A tyrosine on a short helix, with lysines on one side and a methionine on the other, marked the binding site on this HRDC domain-containing protein from Flavobacteriia. Its partner was a 63-residue minibinder with three helices. All the structures and binding outcomes described here were computed, and none was measured.

Target sequence: MQVSVFSIRLDAAFLEYDQQQLNAFLNSVTFKKSSTQFVEGEEAHWSVIVHYESEEQQKPERLERKSYEDLNSKDKQVYGYLNQWRNEKSEALKLKKYMICHNSELIDLAMYKPSNLDELQQIKGFGKQKADRFGEDILAILNAV

Starting binder: SIDGMSFEELAAEAYRLLRQAALKDGDPEAREIEDRAELIAPLMAFFTPADFKEIIRYYRSEQ

Predicted starting complex, target first:
């Protein structure tokens, strides 16, 4: 018997993404039971504790393995703009592309499309420091309708 | 503990973890043969020790 904890944010910008992460996990394990608690605060969300069994390691590999091919046509276009930006930064800074953003992070950005720095920091891999360094560039791209 | 690590030690560990995550993503760039010193120097020029600590904490909590 093992457990994993998930947060399902109520903000419409995150809700579908967070639900998709939980659903993918549930499909990868033998579900036993869950406990759900609403968490109040500035970022209201549901805390979900899932009890499960799996013979394989309970890695979120399926959850983290969103690929370019899983994106719809619009999201693929957004990914392309973000990837072009990452290439330019990589050349300017002499950094590998994954030192700026991982491919999976660009996919998450293309799907979620945060509209401000607070929403950007809700995406896995985007802490305050990374948002401060790259956030304006990313948001400018995403806001270019 | 990462609190006792030097700036260069933090950079090397952050690089290792960033590359490891990229390999899990199947990123072919992460498989290229590279001179670590040449990759770590620009990383240290761009990131601060606080940045490296945040990167290390994030990826260690995800493992």

In the starting model, the binder's first helix and the following loop surrounded that tyrosine, Y98, and reached the target's K96, M99, H102 and S104. The second helix lay along the target's L93 to K96 and extended to R133 and F134, while the third met G125, Q129 and R133.

## Mutant 1: R19A

With R19A in the binder's first helix, predicted binding was essentially unchanged. Alanine rested against the target's Y98 as arginine had, suggesting that the long, charged side chain was dispensable. Elsewhere, binder L18 gained contact with the target's Y98 and M99, while binder F46 lost its backbone hydrogen bond to the target's R133. The starting design was kept.

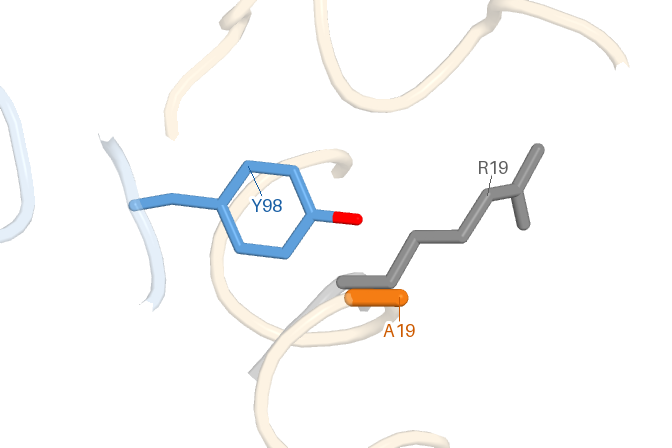
R19A beside the target's Y98, with the old side chain gray, the new one orange and target residues blue. The close-ups each come from a single predicted structure, whose polar contacts are dashed; the text follows the consensus of the predictions, so the two can differ.

## Mutant 2: L39E and F46Y

Together, L39E and F46Y in the second helix were predicted to diminish binding greatly. Binder L39 had lain against the target's K96, and binder F46 against its L93, L95, R133 and F134. Both changes added polarity to largely nonpolar contacts, but the mutant could not be placed reliably, and neither could be singled out.

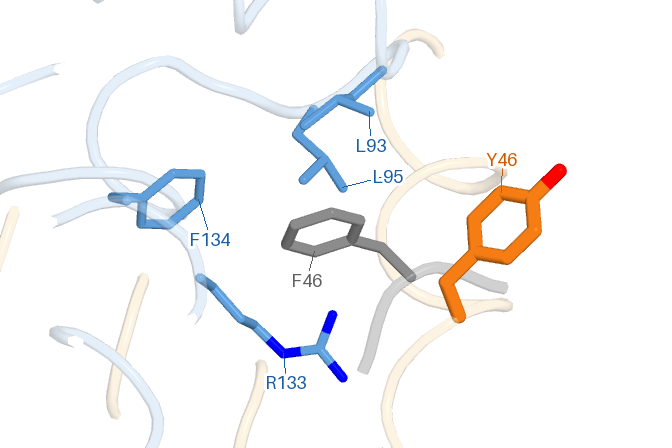
F46Y laid onto the earlier design's pose, with the target's L93, L95, R133 and F134.

## Mutant 3: D25S

D25S, in the first helix, came out far behind in the prediction. The aspartate had hydrogen-bonded to both the backbone and the side chain of the target's S104. Serine lost those bonds and only grazed the target's R65. Shorter and uncharged, it was probably a poor substitute for a carboxylate that could accept hydrogen bonds from several directions.

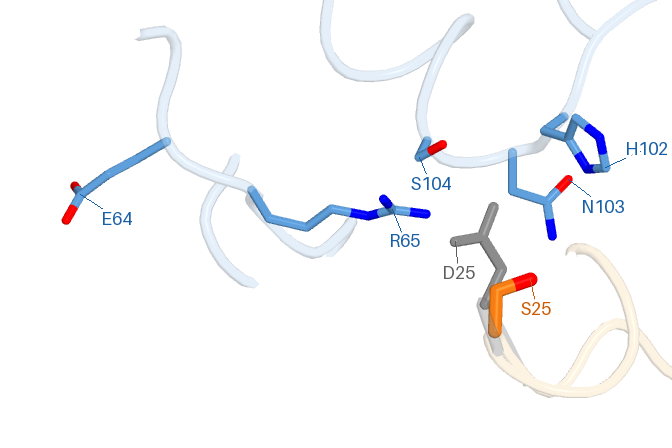
D25S with the target's R65, H102, N103 and S104.

## Mutant 4: F46Y and F47Q

The predicted effect of combining F46Y with F47Q, in the loop after the second helix, was negative. Tyrosine preserved the contacts of binder F46, including the backbone hydrogen bond to the target's R133. Binder F47 had brushed the target's L95, M99 and R133, whereas glutamine brushed Q129 and R133. Binder L39 also gained contact with the target's M99. Little was visibly lost, so the contacts offered no clear explanation.

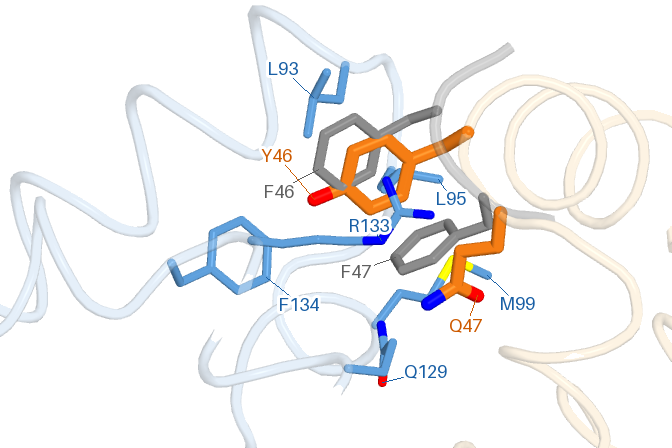
F46Y and F47Q among the target's L93, L95, M99, Q129, R133 and F134.

## Mutant 5: E29Y

E29Y, in the loop after the first helix, was expected to reduce affinity sharply. The glutamate had stretched along the target's K96, K97 and Y98 and hydrogen-bonded to the backbone of K97. Tyrosine still touched and hydrogen-bonded to K97, but gave up the backbone bond and the flanking residues. A flexible acid appeared to suit this lysine-rich stretch better than a rigid, neutral ring.

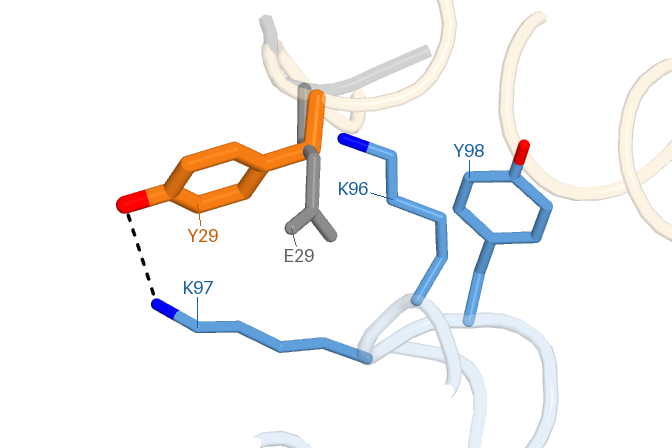
E29Y against the target's K96, K97 and Y98.

## Mutant 6: D25P and F46Q

Predicted binding was severely reduced by D25P with F46Q. The model found no dependable arrangement of the two proteins. Proline could not reproduce the aspartate's bonds to the target's S104 and may have distorted the first helix, while glutamine removed the ring that had met the target's L93, L95 and F134. Either loss could have been responsible.

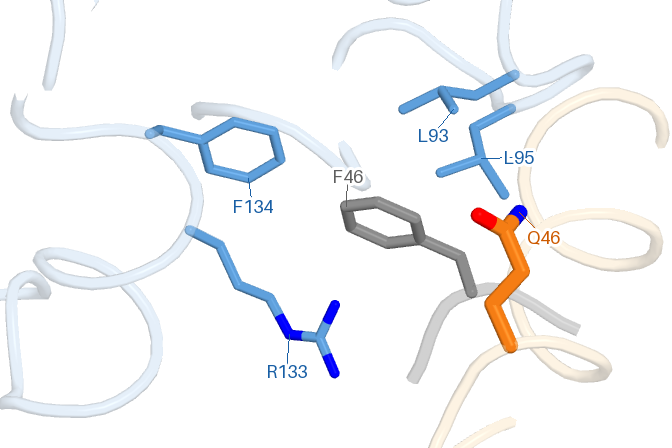
F46Q superimposed on the earlier design's pose, near the target's L93, L95, R133 and F134.

## Mutant 7: D27S and A30F

The loop changes D27S and A30F had a strongly negative predicted effect. Binder D27 had only skimmed the target's Y98 and N103, whereas the methyl group of binder A30 sat directly against Y98. Phenylalanine may have been too large there, though the mutant's position was uncertain and the two changes could not be separated.

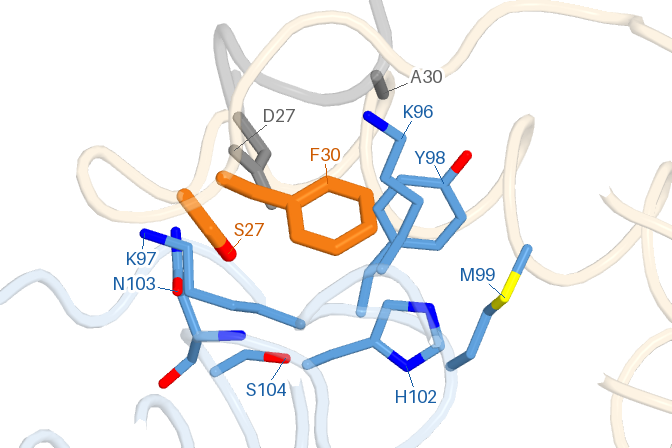
A30F and D27S laid onto the earlier design's pose, with the target's K96, Y98, M99 and N103.

## Mutant 8: F47Q

On its own, F47Q fell far behind in the prediction. No trustworthy complex emerged, although the phenylalanine had made only glancing contact with the target's L95, M99 and R133. Its ring may have supported the binder's own fold. The same change had cost less alongside F46Y, a difference the contacts did not explain.

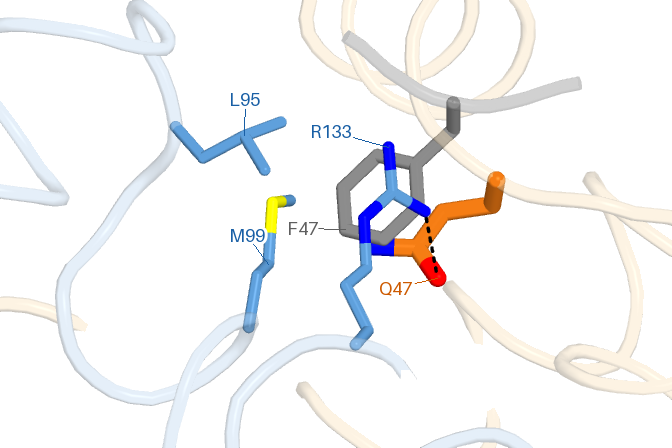
F47Q near the target's L95, M99 and R133.

## Mutant 9: D25E and E32K

D25E, paired with E32K in the loop after the first helix, was predicted to boost binding. Glutamate kept the aspartate's hydrogen bonds to the target's S104, added one to the backbone of N103, and settled against H102 and S104. Lysine forfeited the salt bridge between binder E32 and the target's K96 and formed no lasting contact in its place.

The longer reach of the acid at position 25 was a plausible source of the gain, though neither change was tested alone. This mutant became the best design so far, and both changes were carried forward.

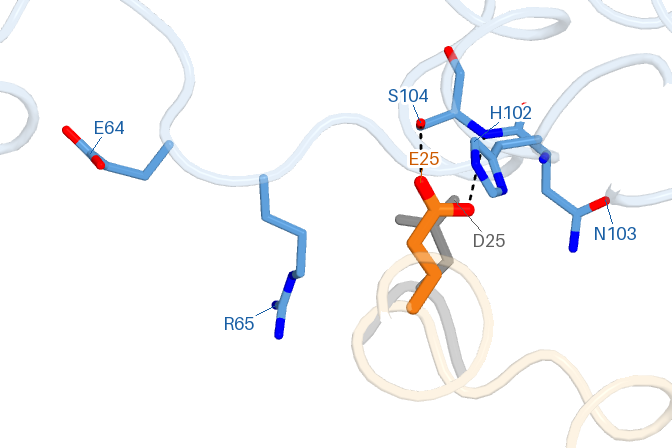
D25E with the target's R65, H102, N103 and S104.

## Mutant 10: A30L

Adding the loop change A30L was expected to reduce affinity drastically. Alanine had fitted against the target's Y98, but with leucine the binder had no well-defined place on the target. Since both side chains are nonpolar, size was the likely problem.

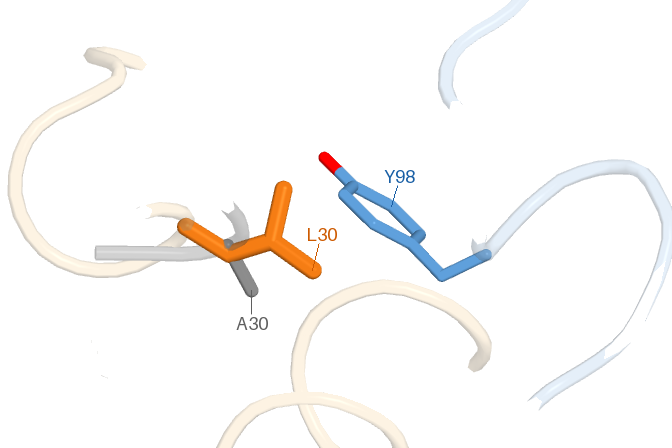
A30L overlaid on the earlier design's pose, beside the target's Y98.

## Mutant 11: L18M

With L18M in the first helix, predicted binding improved. In the best design so far, leucine had made only marginal contact with the target's Y98, M99 and H102. Methionine lay firmly against Y98 and M99, perhaps because its longer, unbranched chain could follow their surfaces more closely. Although binder E54 lost a hydrogen bond to the backbone of the target's K128, the mutant came out ahead, and M18 was retained along with E25 and K32.

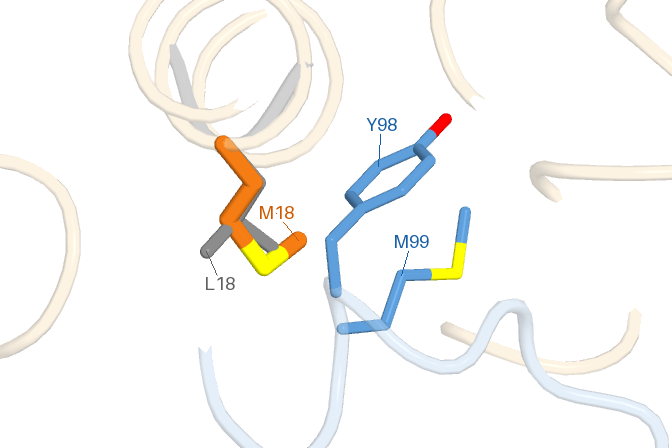
L18M against the target's Y98 and M99, with the old binder laid onto the new pose.

## Mutant 12: A30F

Made alone, A30F was predicted to diminish binding severely. Where alanine had nestled against the target's Y98, phenylalanine left the model without a convincing complex. Two aromatic rings can pair well, but they need room, and this result, like that for leucine, suggested that the loop lay too close to the tyrosine to provide it.

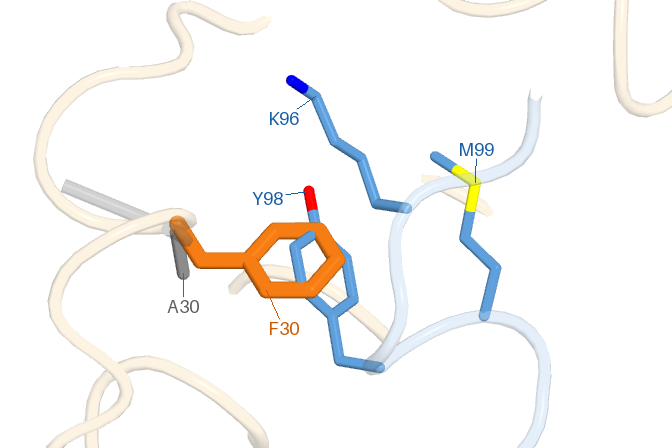
A30F laid onto the earlier design's pose, with the target's K96, Y98 and M99.

## Mutant 13: D51K and R60Y

D51K and R60Y, both in the third helix, left the mutant far behind in the prediction. Binder D51 had touched the target's Q129 and formed a salt bridge with its R133, while binder R60 had no consistent partner on the target. The mutant's placement was unreliable. Repulsion between the new lysine and R133 was a reasonable explanation, although R60Y could also have contributed.

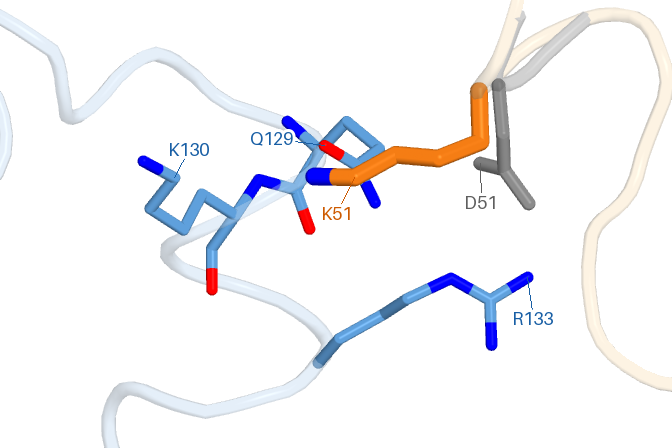
D51K superimposed on the earlier design's pose, facing the target's Q129, K130 and R133.

## Mutant 14: F46E and Q63W

For F46E with the C-terminal change Q63W, the predicted effect was heavily negative. Glutamate kept the backbone hydrogen bond to the target's R133 but lost the ring's packing against L93, L95, R133 and F134, and the binder moved on the target. Neither residue at binder position 63 engaged the target persistently. This pointed toward the lost hydrophobic contact, without isolating it as the cause.

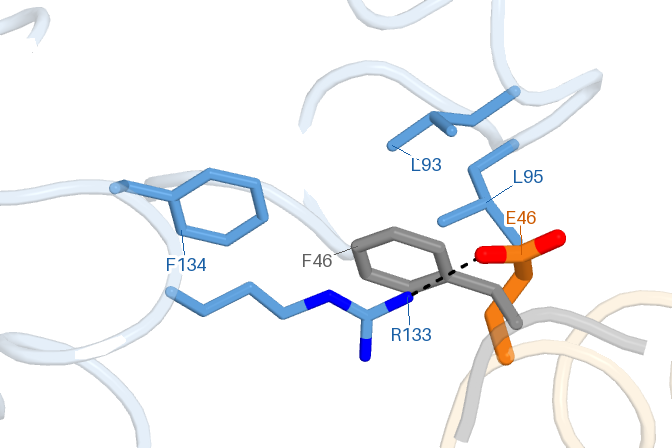
F46E near the target's L93, L95, R133 and F134.

## Mutant 15: D51R

D51R, in the third helix, was expected to reduce affinity by a wide margin. Arginine still touched the target's Q129, but the salt bridge to R133 disappeared. The binder changed position, and its F46 lost the backbone hydrogen bond to R133 as well. As with lysine, a positive charge seemed ill suited to a patch bearing the target's K128, K130 and R133.

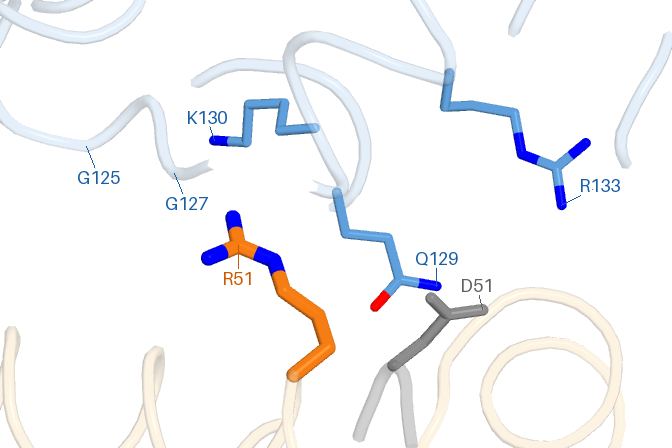
D51R with the target's G127, Q129, K130 and R133.

## Mutant 16: K24I and P28L

Predicted binding dropped steeply with K24I in the first helix and P28L in the following loop. Neither original residue maintained contact with the target in the best design so far, and the mutant could not be positioned with confidence, so contacts gave no explanation. Losing the proline may have altered the loop that presented binder E29 and A30.

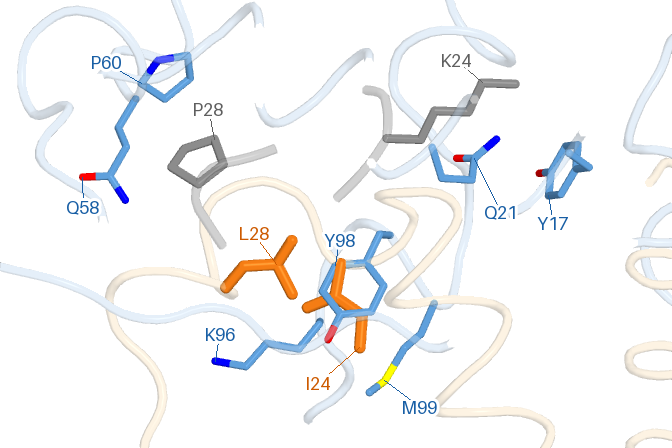
K24I and P28L laid onto the earlier design's pose, with target residues including K96, Y98 and M99.

## Mutant 17: P42A and M44K

The second-helix changes P42A and M44K were expected to enhance affinity. Alanine leaned against the target's K94 as proline had, and neither methionine nor lysine at binder position 44 held on to the target. The binder resettled, however, gaining contact between its E34 and the target's K96, its D51 and the target's R133, and its E54 and the target's G127.

Replacing a proline may have relaxed the helix, and lysine may have suited a position away from the interface, but their contributions could not be told apart. Both changes were kept.

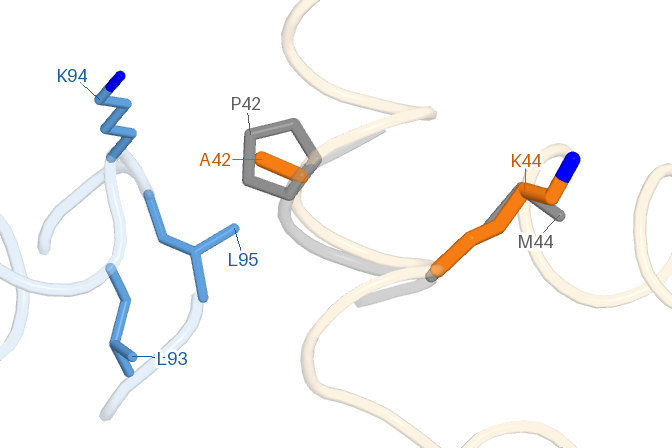
P42A and M44K with the target's L93, K94 and L95, the old binder laid onto the new pose.

## The final design

The best design overall carried L18M, D25E, E32K, P42A and M44K. It came out far ahead of the starting binder in the prediction, and its interface was modelled with confidence.

Final binder: SIDGMSFEELAAEAYRLMRQAALKEGDPEARKIEDRAELIAALKAFFTPADFKEIIRYYRSEQ

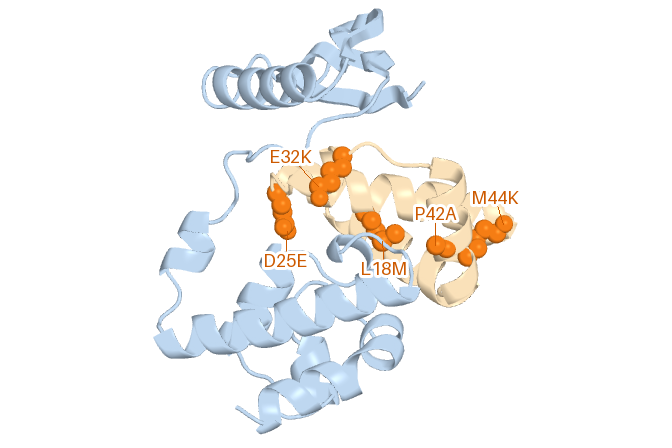
The whole final complex, with the target pale blue, the binder pale orange and side chains that differ from the start as orange spheres.

## What the predictions favored

Around the target's Y98 and M99, the predictions favored a close nonpolar fit, with methionine at binder position 18 and a small alanine at 30. The arginine at 19 appeared optional. The target's L93, L95 and F134 called for an aromatic ring at binder position 46, with L43 alongside on L95 and M99. Phenylalanine was also preferred at 47, despite its modest contacts.

The polar parts of the site favored acids at three binder positions: 25 for the target's S104 and its neighbors, 29 for the backbone of K97, and 51 for R133. The final model also had binder E54 bonded to the target's backbone from K128 to K130 and binder E62 paired with the target's K124, though neither position was varied. Not every salt bridge was needed, since the one from binder E32 was lost in a mutant with improved predicted binding.

On the binder, the predictions argued against bulk at 30, a positive charge at 51, loss of the acid at 25 or 29, and polar replacements for the rings at 46 and 47, though the evidence at 46 came only from paired changes.